# Side-chain changes in an antibody Fv designed against fumarase D

The target is fumarase D from Enterobacteriaceae.

Target sequence (residues named without a prefix): MTNKAKQDEELYQEMCRVVGKVVLEMRDLGQEPKHVVIAGLLRTSLANKNIKRSELTTQAMERVVKALAPTQ

Starting Fv (heavy chain H: and light chain L:, each numbered sequentially): VH: QVQLVQSGAEVKKPGASVKVSCKASGYTFQDFGLSWVRQAPGQGIEWMGWIFTFFGLANYAQKVQGRVTMTTDRSTSTAYMDLRSLRSDDTAVYYCARGGSSGRKIRKNNNGDQVWGQGTTVTVSS VL: DVVMTQSPLSLPVTLGQPASISCRSSQSPDKNDGNTNLNWFQQRPGQSPRRLIYKGSDRESGVPDRFSGSGSGTDFTLKISRVEAEDVGFYYCMQIYDLHYTFGGGTKVEIK

In silico complex, binder last:
């Protein structure tokens, strides 16, 4: 497995983790996890400079937003 | 044994701030969001907001928007609610709560039942 | 702003008799799994609130089947088929709409 292929797999796994976390947290709060709402919540979280997260998680969140709301 | 243990009672003057803590134990903190509510003496329940513990994203009730900040510290499994510019009508018992979750039985240490903190009395008086 | 109106505000009930609490909303709640996202909470004297009913009619684990929720649109009802002494306390409806929670004003259930 190449370094690029390993990096791509790590990013894909993190994207799945991001989607899973947001869906489960929304369900626990009684919210329906509609894809447009998920994209909006993640975009709002990304815009908050006070929230620290790894570069991998940030990239994954950005990719999930694009996947769920491609018109932007 | 899933628990939410809140900080102790506070007495404040108008214009001050209060920060209530909510320490979680018995489950994986970042797997559940948290809600904050309050209840003034002899009154009903009022929602303050909720926070996604993994994403650090909070959403606040309009009545307290601009005066409240909800945060988390994953390393101590603790949530915080900071209410500023206190007024006498902020006198209440403040609760943190974790909602229940179906389908989490795969993670044996994650109880699916709803959990409430014991409440924190905040008194605002001159 | 969503307004939730409960009635009655006070409900004295004889043990073993039914009780009915009404909740009306200015805004139809969001759906959750195709069901109206309307909840009912109980708060016994001196205790934290606990959820009894979610998604309009689903009972939480450990909630007796004498509690039932019904309704649609903007009108909702909590029924207790046979009131027991442990049912004394306050009851609140709560809806979820556009990521916001709104509680009703509460109904006090007491044994007369």

All structures and binding outcomes here are computed predictions, not measurements.

## Round 1: H:S102→R

Arginine replaces H:S102, a CDR-H3 residue with no consistent target contact. The change is predicted to be harmless but no help. The arginine only grazes R27, and the starting Fv remains the working design.

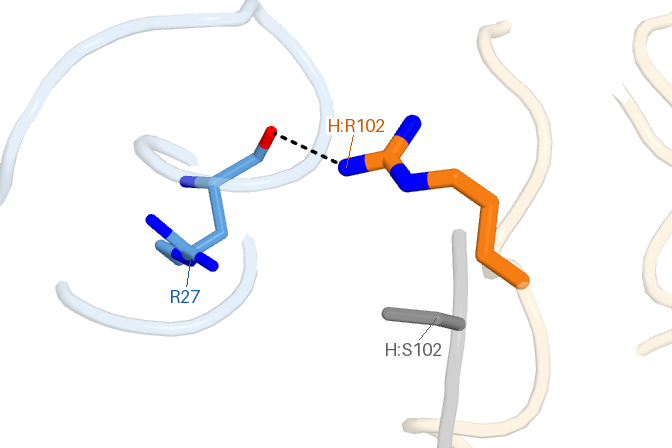
H:S102→R beside R27, with the old side chain gray, the new one orange and target residues blue. In every panel, a dashed line is a polar contact in that particular model; the description keeps to bonds found in a majority of the models.

## Round 2: L:N37→L

In CDR-L1, L:N37 hydrogen-bonds to the backbone of G30. With leucine in its place, the variant comes out ahead in the prediction and becomes the working design.

The leucine lightly touches R27 through G30, and the pose shifts. H:S102 now hydrogen-bonds to D28 and H:F55 rests against S45, while H:F32 leaves D28, H:F52 leaves M26 and H:T53 loses a backbone hydrogen bond with E25. The benefit may owe more to this repositioning than to the leucine's own contacts.

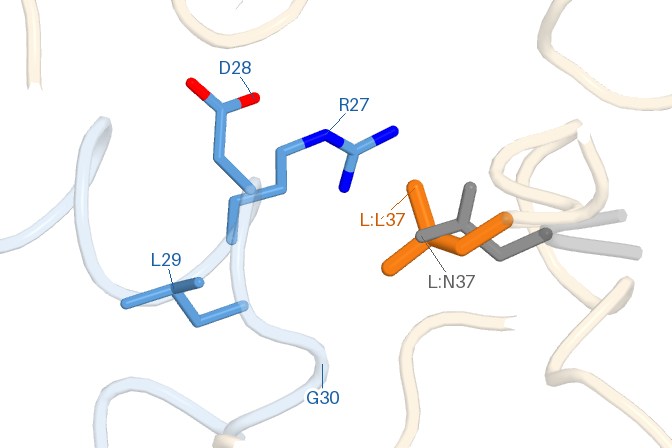
L:N37→L with R27, D28, L29 and G30, the old binder overlaid on the new pose.

## Round 3: L:D98→N and L:L99→T

In CDR-L3, L:D98 skims L29, G30 and Q31, while L:L99 lies against L29 and Q31 and shares a main-chain hydrogen bond with L29. The double change is strongly disfavored by the calculation. No reliable pose emerges, so the cause is uncertain, although a short, β-branched threonine might cover L29 poorly.

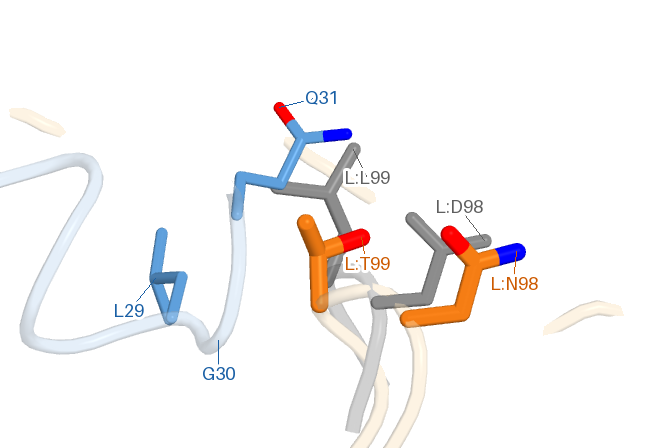
L:D98→N and L:L99→T placed on the earlier pose, near L29, G30 and Q31.

## Round 4: H:F52→M and H:N111→I

H:F52 in CDR-H2 sits against E25 and L41, whereas H:N111 in CDR-H3 has no lasting target contact. The variant outperforms the working design in silico, and both changes are carried forward.

Methionine contacts E25 and L29, while the isoleucine stays off the target. Elsewhere, H:F54 reaches T57, L:K31 hydrogen-bonds to the G30 backbone, and L:D33 gains a backbone hydrogen bond with R27. Flexible methionine may fit this surface better than a rigid ring, but neither change can be credited separately.

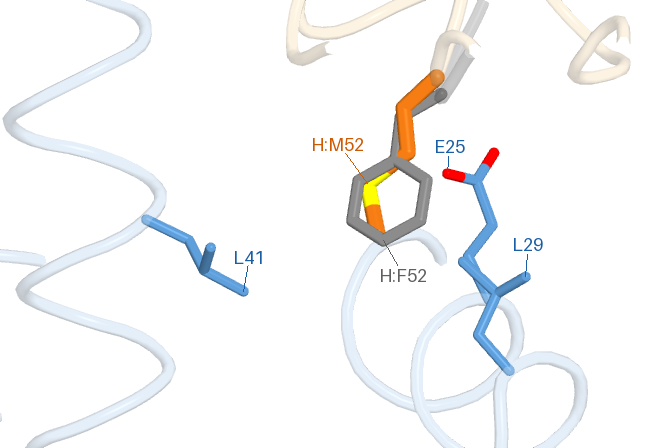
H:F52→M among E25, L29 and L41.

## Round 5: H:S102→R and H:N109→S

H:S102 now hydrogen-bonds to D28, and H:N109, also in CDR-H3, makes no steady contact. The predicted effect of replacing both is strongly negative.

Neither new residue engages the target. In a shifted pose, H:M52 trades L29 for V22, H:L57 leaves S45 and L:K31 releases G30. New contacts from H:F32 to D28 and H:G33 to E25 apparently fail to compensate.

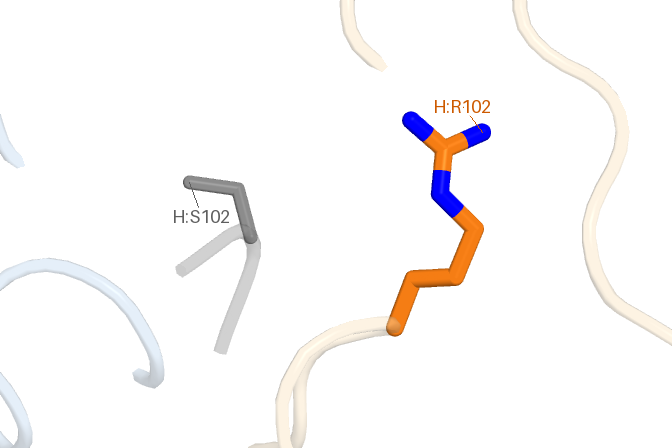
H:S102→R, with no target residue near enough to be drawn.

## Round 6: H:F32→Y and H:G99→F

Neither H:F32 in CDR-H1 nor H:G99 in CDR-H3 consistently touches the target in the working design. Enlarging both puts the variant far behind in the prediction.

The tyrosine brushes E25 and D28, and the new phenylalanine finds no partner. The pose moves, separating H:M52 from L29 and breaking hydrogen bonds from L:K31 to G30 and L:D33 to R27. The added bulk plausibly displaces the loops.

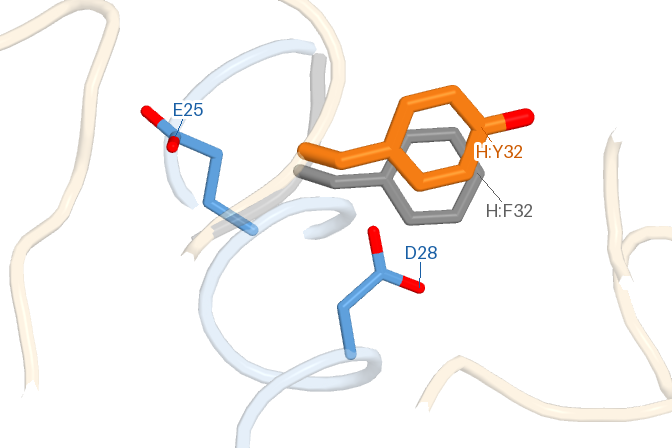
H:F32→Y near E25 and D28.

## Round 7: L:I96→L and L:L99→P

Both original CDR-L3 residues press against L29, and L:L99 also touches Q31 and hydrogen-bonds to the L29 backbone. The pair is predicted to be very harmful, and the complex cannot be placed with confidence. Proline lacks an amide hydrogen and restricts the main chain, so it could disrupt that backbone pairing, though L:I96→L may contribute too.

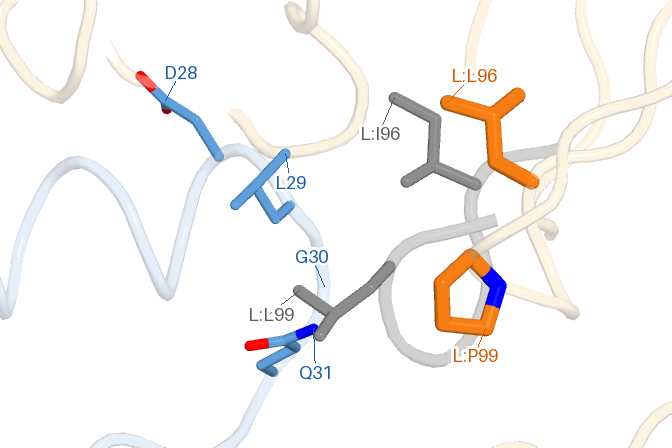
L:I96→L and L:L99→P with D28, L29, G30 and Q31.

## Round 8: H:L57→I and L:N35→D

H:L57 in CDR-H2 lies along helical residues L41, T44 and S45. L:N35 in CDR-L1 rests against R27 and hydrogen-bonds to its backbone. The variant underperforms badly in silico.

Isoleucine loses T44, and aspartate loses R27 despite their opposite charges. The shifted pose gains a hydrogen bond from L:N32 to R27 but drops those from H:S102 to D28 and L:K31 to G30. Altered branching could be responsible, as could aspartate's inability to donate a side-chain hydrogen bond.

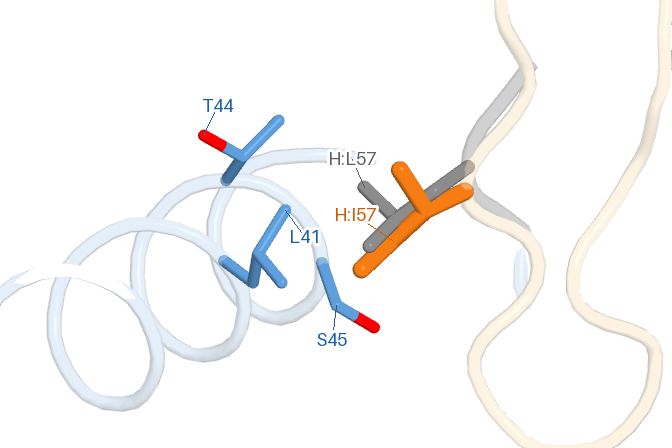
H:L57→I against L41, T44 and S45.

## Round 9: L:L37→I

L:L37, in light contact with R27 through G30, is exchanged for its isomer. The calculation strongly disfavors the change. Isoleucine settles against G30, while L:D33 loses its backbone hydrogen bond with R27. These differences hardly explain so large an effect, but the position seems sensitive to shape as well as hydrophobicity.

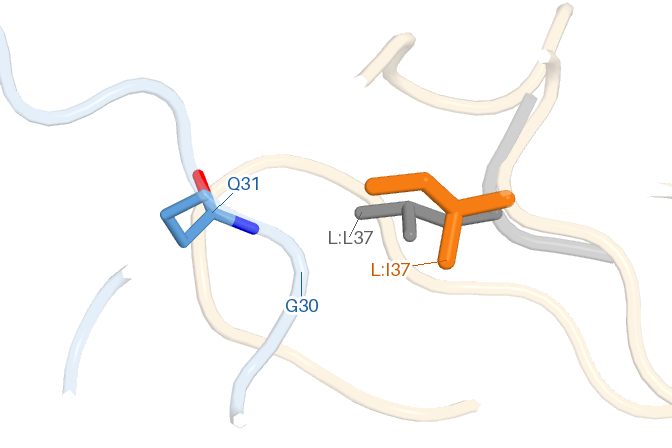
L:L37→I beside G30 and Q31.

## Round 10: H:S102→R

This time arginine alone replaces the serine that hydrogen-bonds to D28. The variant comes out behind in the prediction.

Arginine forms a salt bridge with D28 and contacts L24, and H:I111 reaches D28. However, L:K31, L:D33 and L:N35 lose hydrogen bonds with G30 or R27, which probably outweighs those gains. The same change is neutral in round 1, where serine has no partner, so its cost appears to depend on the surrounding interface.

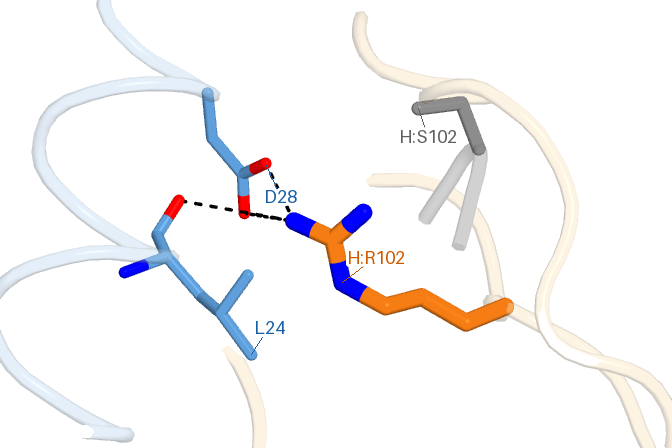
H:S102→R with L24 and D28.

## Round 11: L:N35→W and L:L99→Q

L:N35 holds R27 and L:L99 holds L29, each through packing and hydrogen bonding to the backbone, and L:L99 also touches Q31. Together the replacements have a large negative predicted effect.

Tryptophan merely grazes R27, and L:D33 loses its backbone bond there. Glutamine hydrogen-bonds to Q31 but gives up L29. The new polar contact seems a poor exchange, although the damage cannot be divided between the changes.

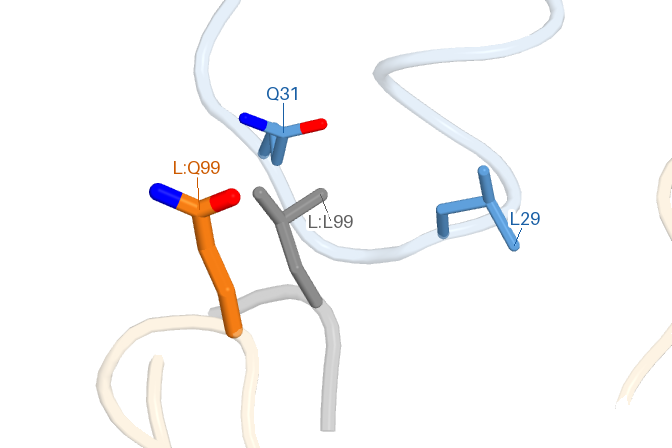
L:L99→Q beside L29 and Q31.

## Round 12: H:G99→F

H:G99, which has no stable target contact, now becomes phenylalanine without the accompanying tyrosine. The variant falls far behind in the prediction.

The ring just reaches D28, and the pose shifts. H:F32 and H:G33 gain contacts, but H:M52 swaps L29 for V22, H:F54 leaves T57 and H:S102 loses its backbone bond with D28. There is probably little room here, and this change could by itself account for round 6.

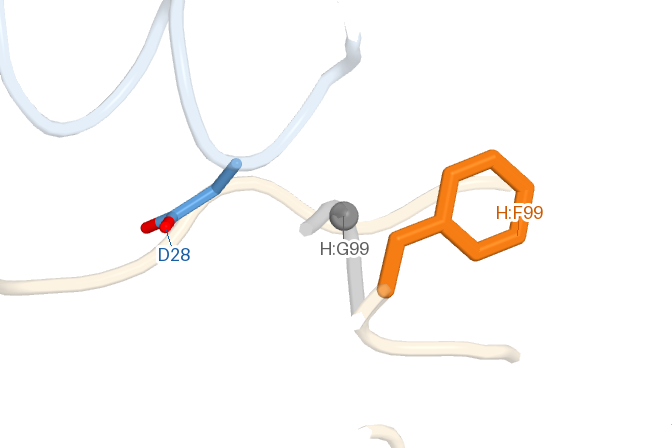
H:G99→F near D28.

## Round 13: H:S102→H and L:D98→H

Histidines replace H:S102, the hydrogen-bond partner of D28, and L:D98, which borders L29 through Q31. The combination is predicted to be severely harmful. With no dependable pose, contacts offer no explanation. Crowding near D28 is conceivable, but either histidine could be at fault.

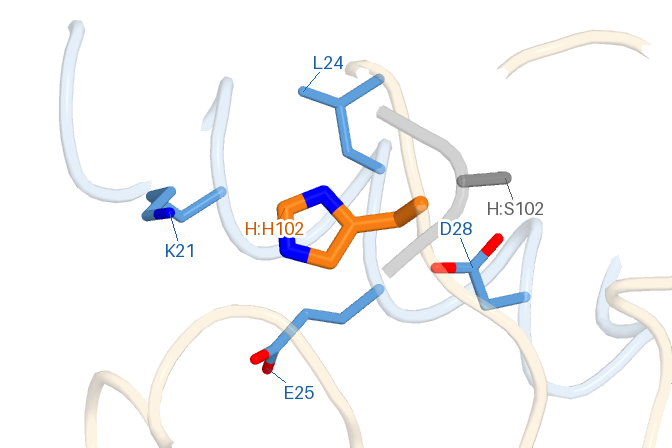
H:S102→H with K21, L24, E25 and D28.

## Round 14: L:K31→N

L:K31 in CDR-L1 hydrogen-bonds to the G30 backbone. The asparagine variant underperforms in silico. Its new side chain only brushes R27, and the backbone bond between L:D33 and R27 disappears. Asparagine may be too short to reach G30 as lysine does.

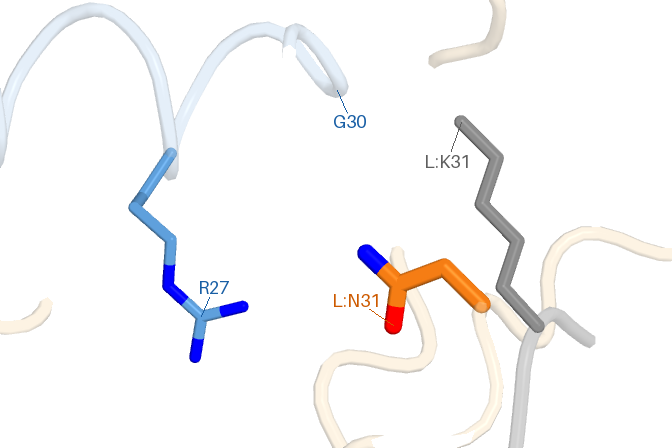
L:K31→N with R27 and G30.

## Round 15: H:N109→S

H:N109, with no regular target partner, becomes serine on its own. The prediction is essentially unchanged, and the working design keeps asparagine.

Serine also stays off the target, although L:L99 loses its packing against L29. Round 5 therefore probably reflects mainly the arginine, though that pair fares worse than either change alone.

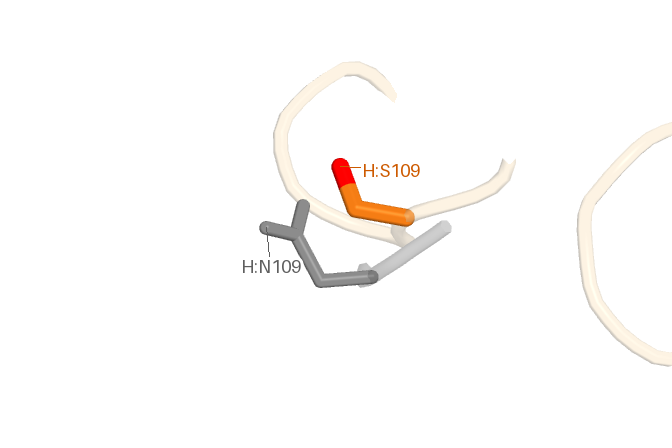
H:N109→S, with no target residue within drawing distance.

## Round 16: H:F54→W

H:F54 in CDR-H2 lies against R17, K21 and T57. Enlarging it to tryptophan is heavily disfavored by the calculation.

The indole keeps K21 and T57 and exchanges R17 for V18. The pose shifts, breaking the hydrogen bonds from H:S102 to D28 and L:K31 to G30. The larger ring likely pushes the Fv out of register with these distant partners.

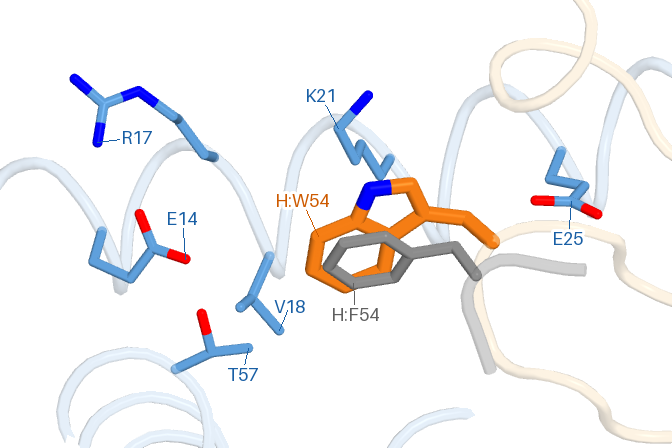
H:F54→W among R17, V18, K21 and T57.

## The resulting design and what the target asks of a binder

The best design overall comes from round 4 and carries L:N37→L, H:F52→M and H:N111→I. It far outperforms the starting Fv in silico, and its interface is modeled with moderate confidence.

Final sequence: VH: QVQLVQSGAEVKKPGASVKVSCKASGYTFQDFGLSWVRQAPGQGIEWMGWIMTFFGLANYAQKVQGRVTMTTDRSTSTAYMDLRSLRSDDTAVYYCARGGSSGRKIRKNNIGDQVWGQGTTVTVSS VL: DVVMTQSPLSLPVTLGQPASISCRSSQSPDKNDGNTLLNWFQQRPGQSPRRLIYKGSDRESGVPDRFSGSGSGTDFTLKISRVEAEDVGFYYCMQIYDLHYTFGGGTKVEIK

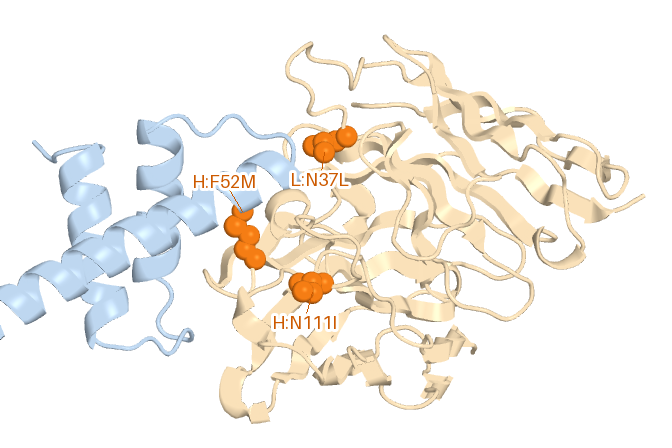
The final complex, with the target pale blue, the binder pale orange and side chains that differ from the start as orange spheres.

The predictions favor a binder that grips R27 through Q31 with both chains. L29 takes a hydrophobic surround of H:W50, H:M52, L:I96, L:L99 and L:Y101, with L:L99 also pairing with its backbone. Nearby, the preference is for well-placed polar groups: a small hydroxyl at H:S102 for D28, a carboxylate at L:D33 and an amide at L:N35 for R27, and a long donor at L:K31 for G30. At L:37, leucine is favored over both asparagine and isoleucine.

Along the helices, the favored design uses nonpolar CDR-H2 side chains: H:F54 against R17, K21 and T57, H:F55 against K21, V22, L42 and M61, and H:L57 against L41, T44 and S45. H:D31 adds a salt bridge to K21, although it, like H:F55, is never varied.

The calculations argue against extra bulk at H:G99 and H:F54, and at H:S102 once it engages D28. Every variant altering CDR-L3 is also disfavored, though each carries a second change. Above all, a new local contact is not predicted to pay when it costs the hydrogen bonds to R27, D28 or G30.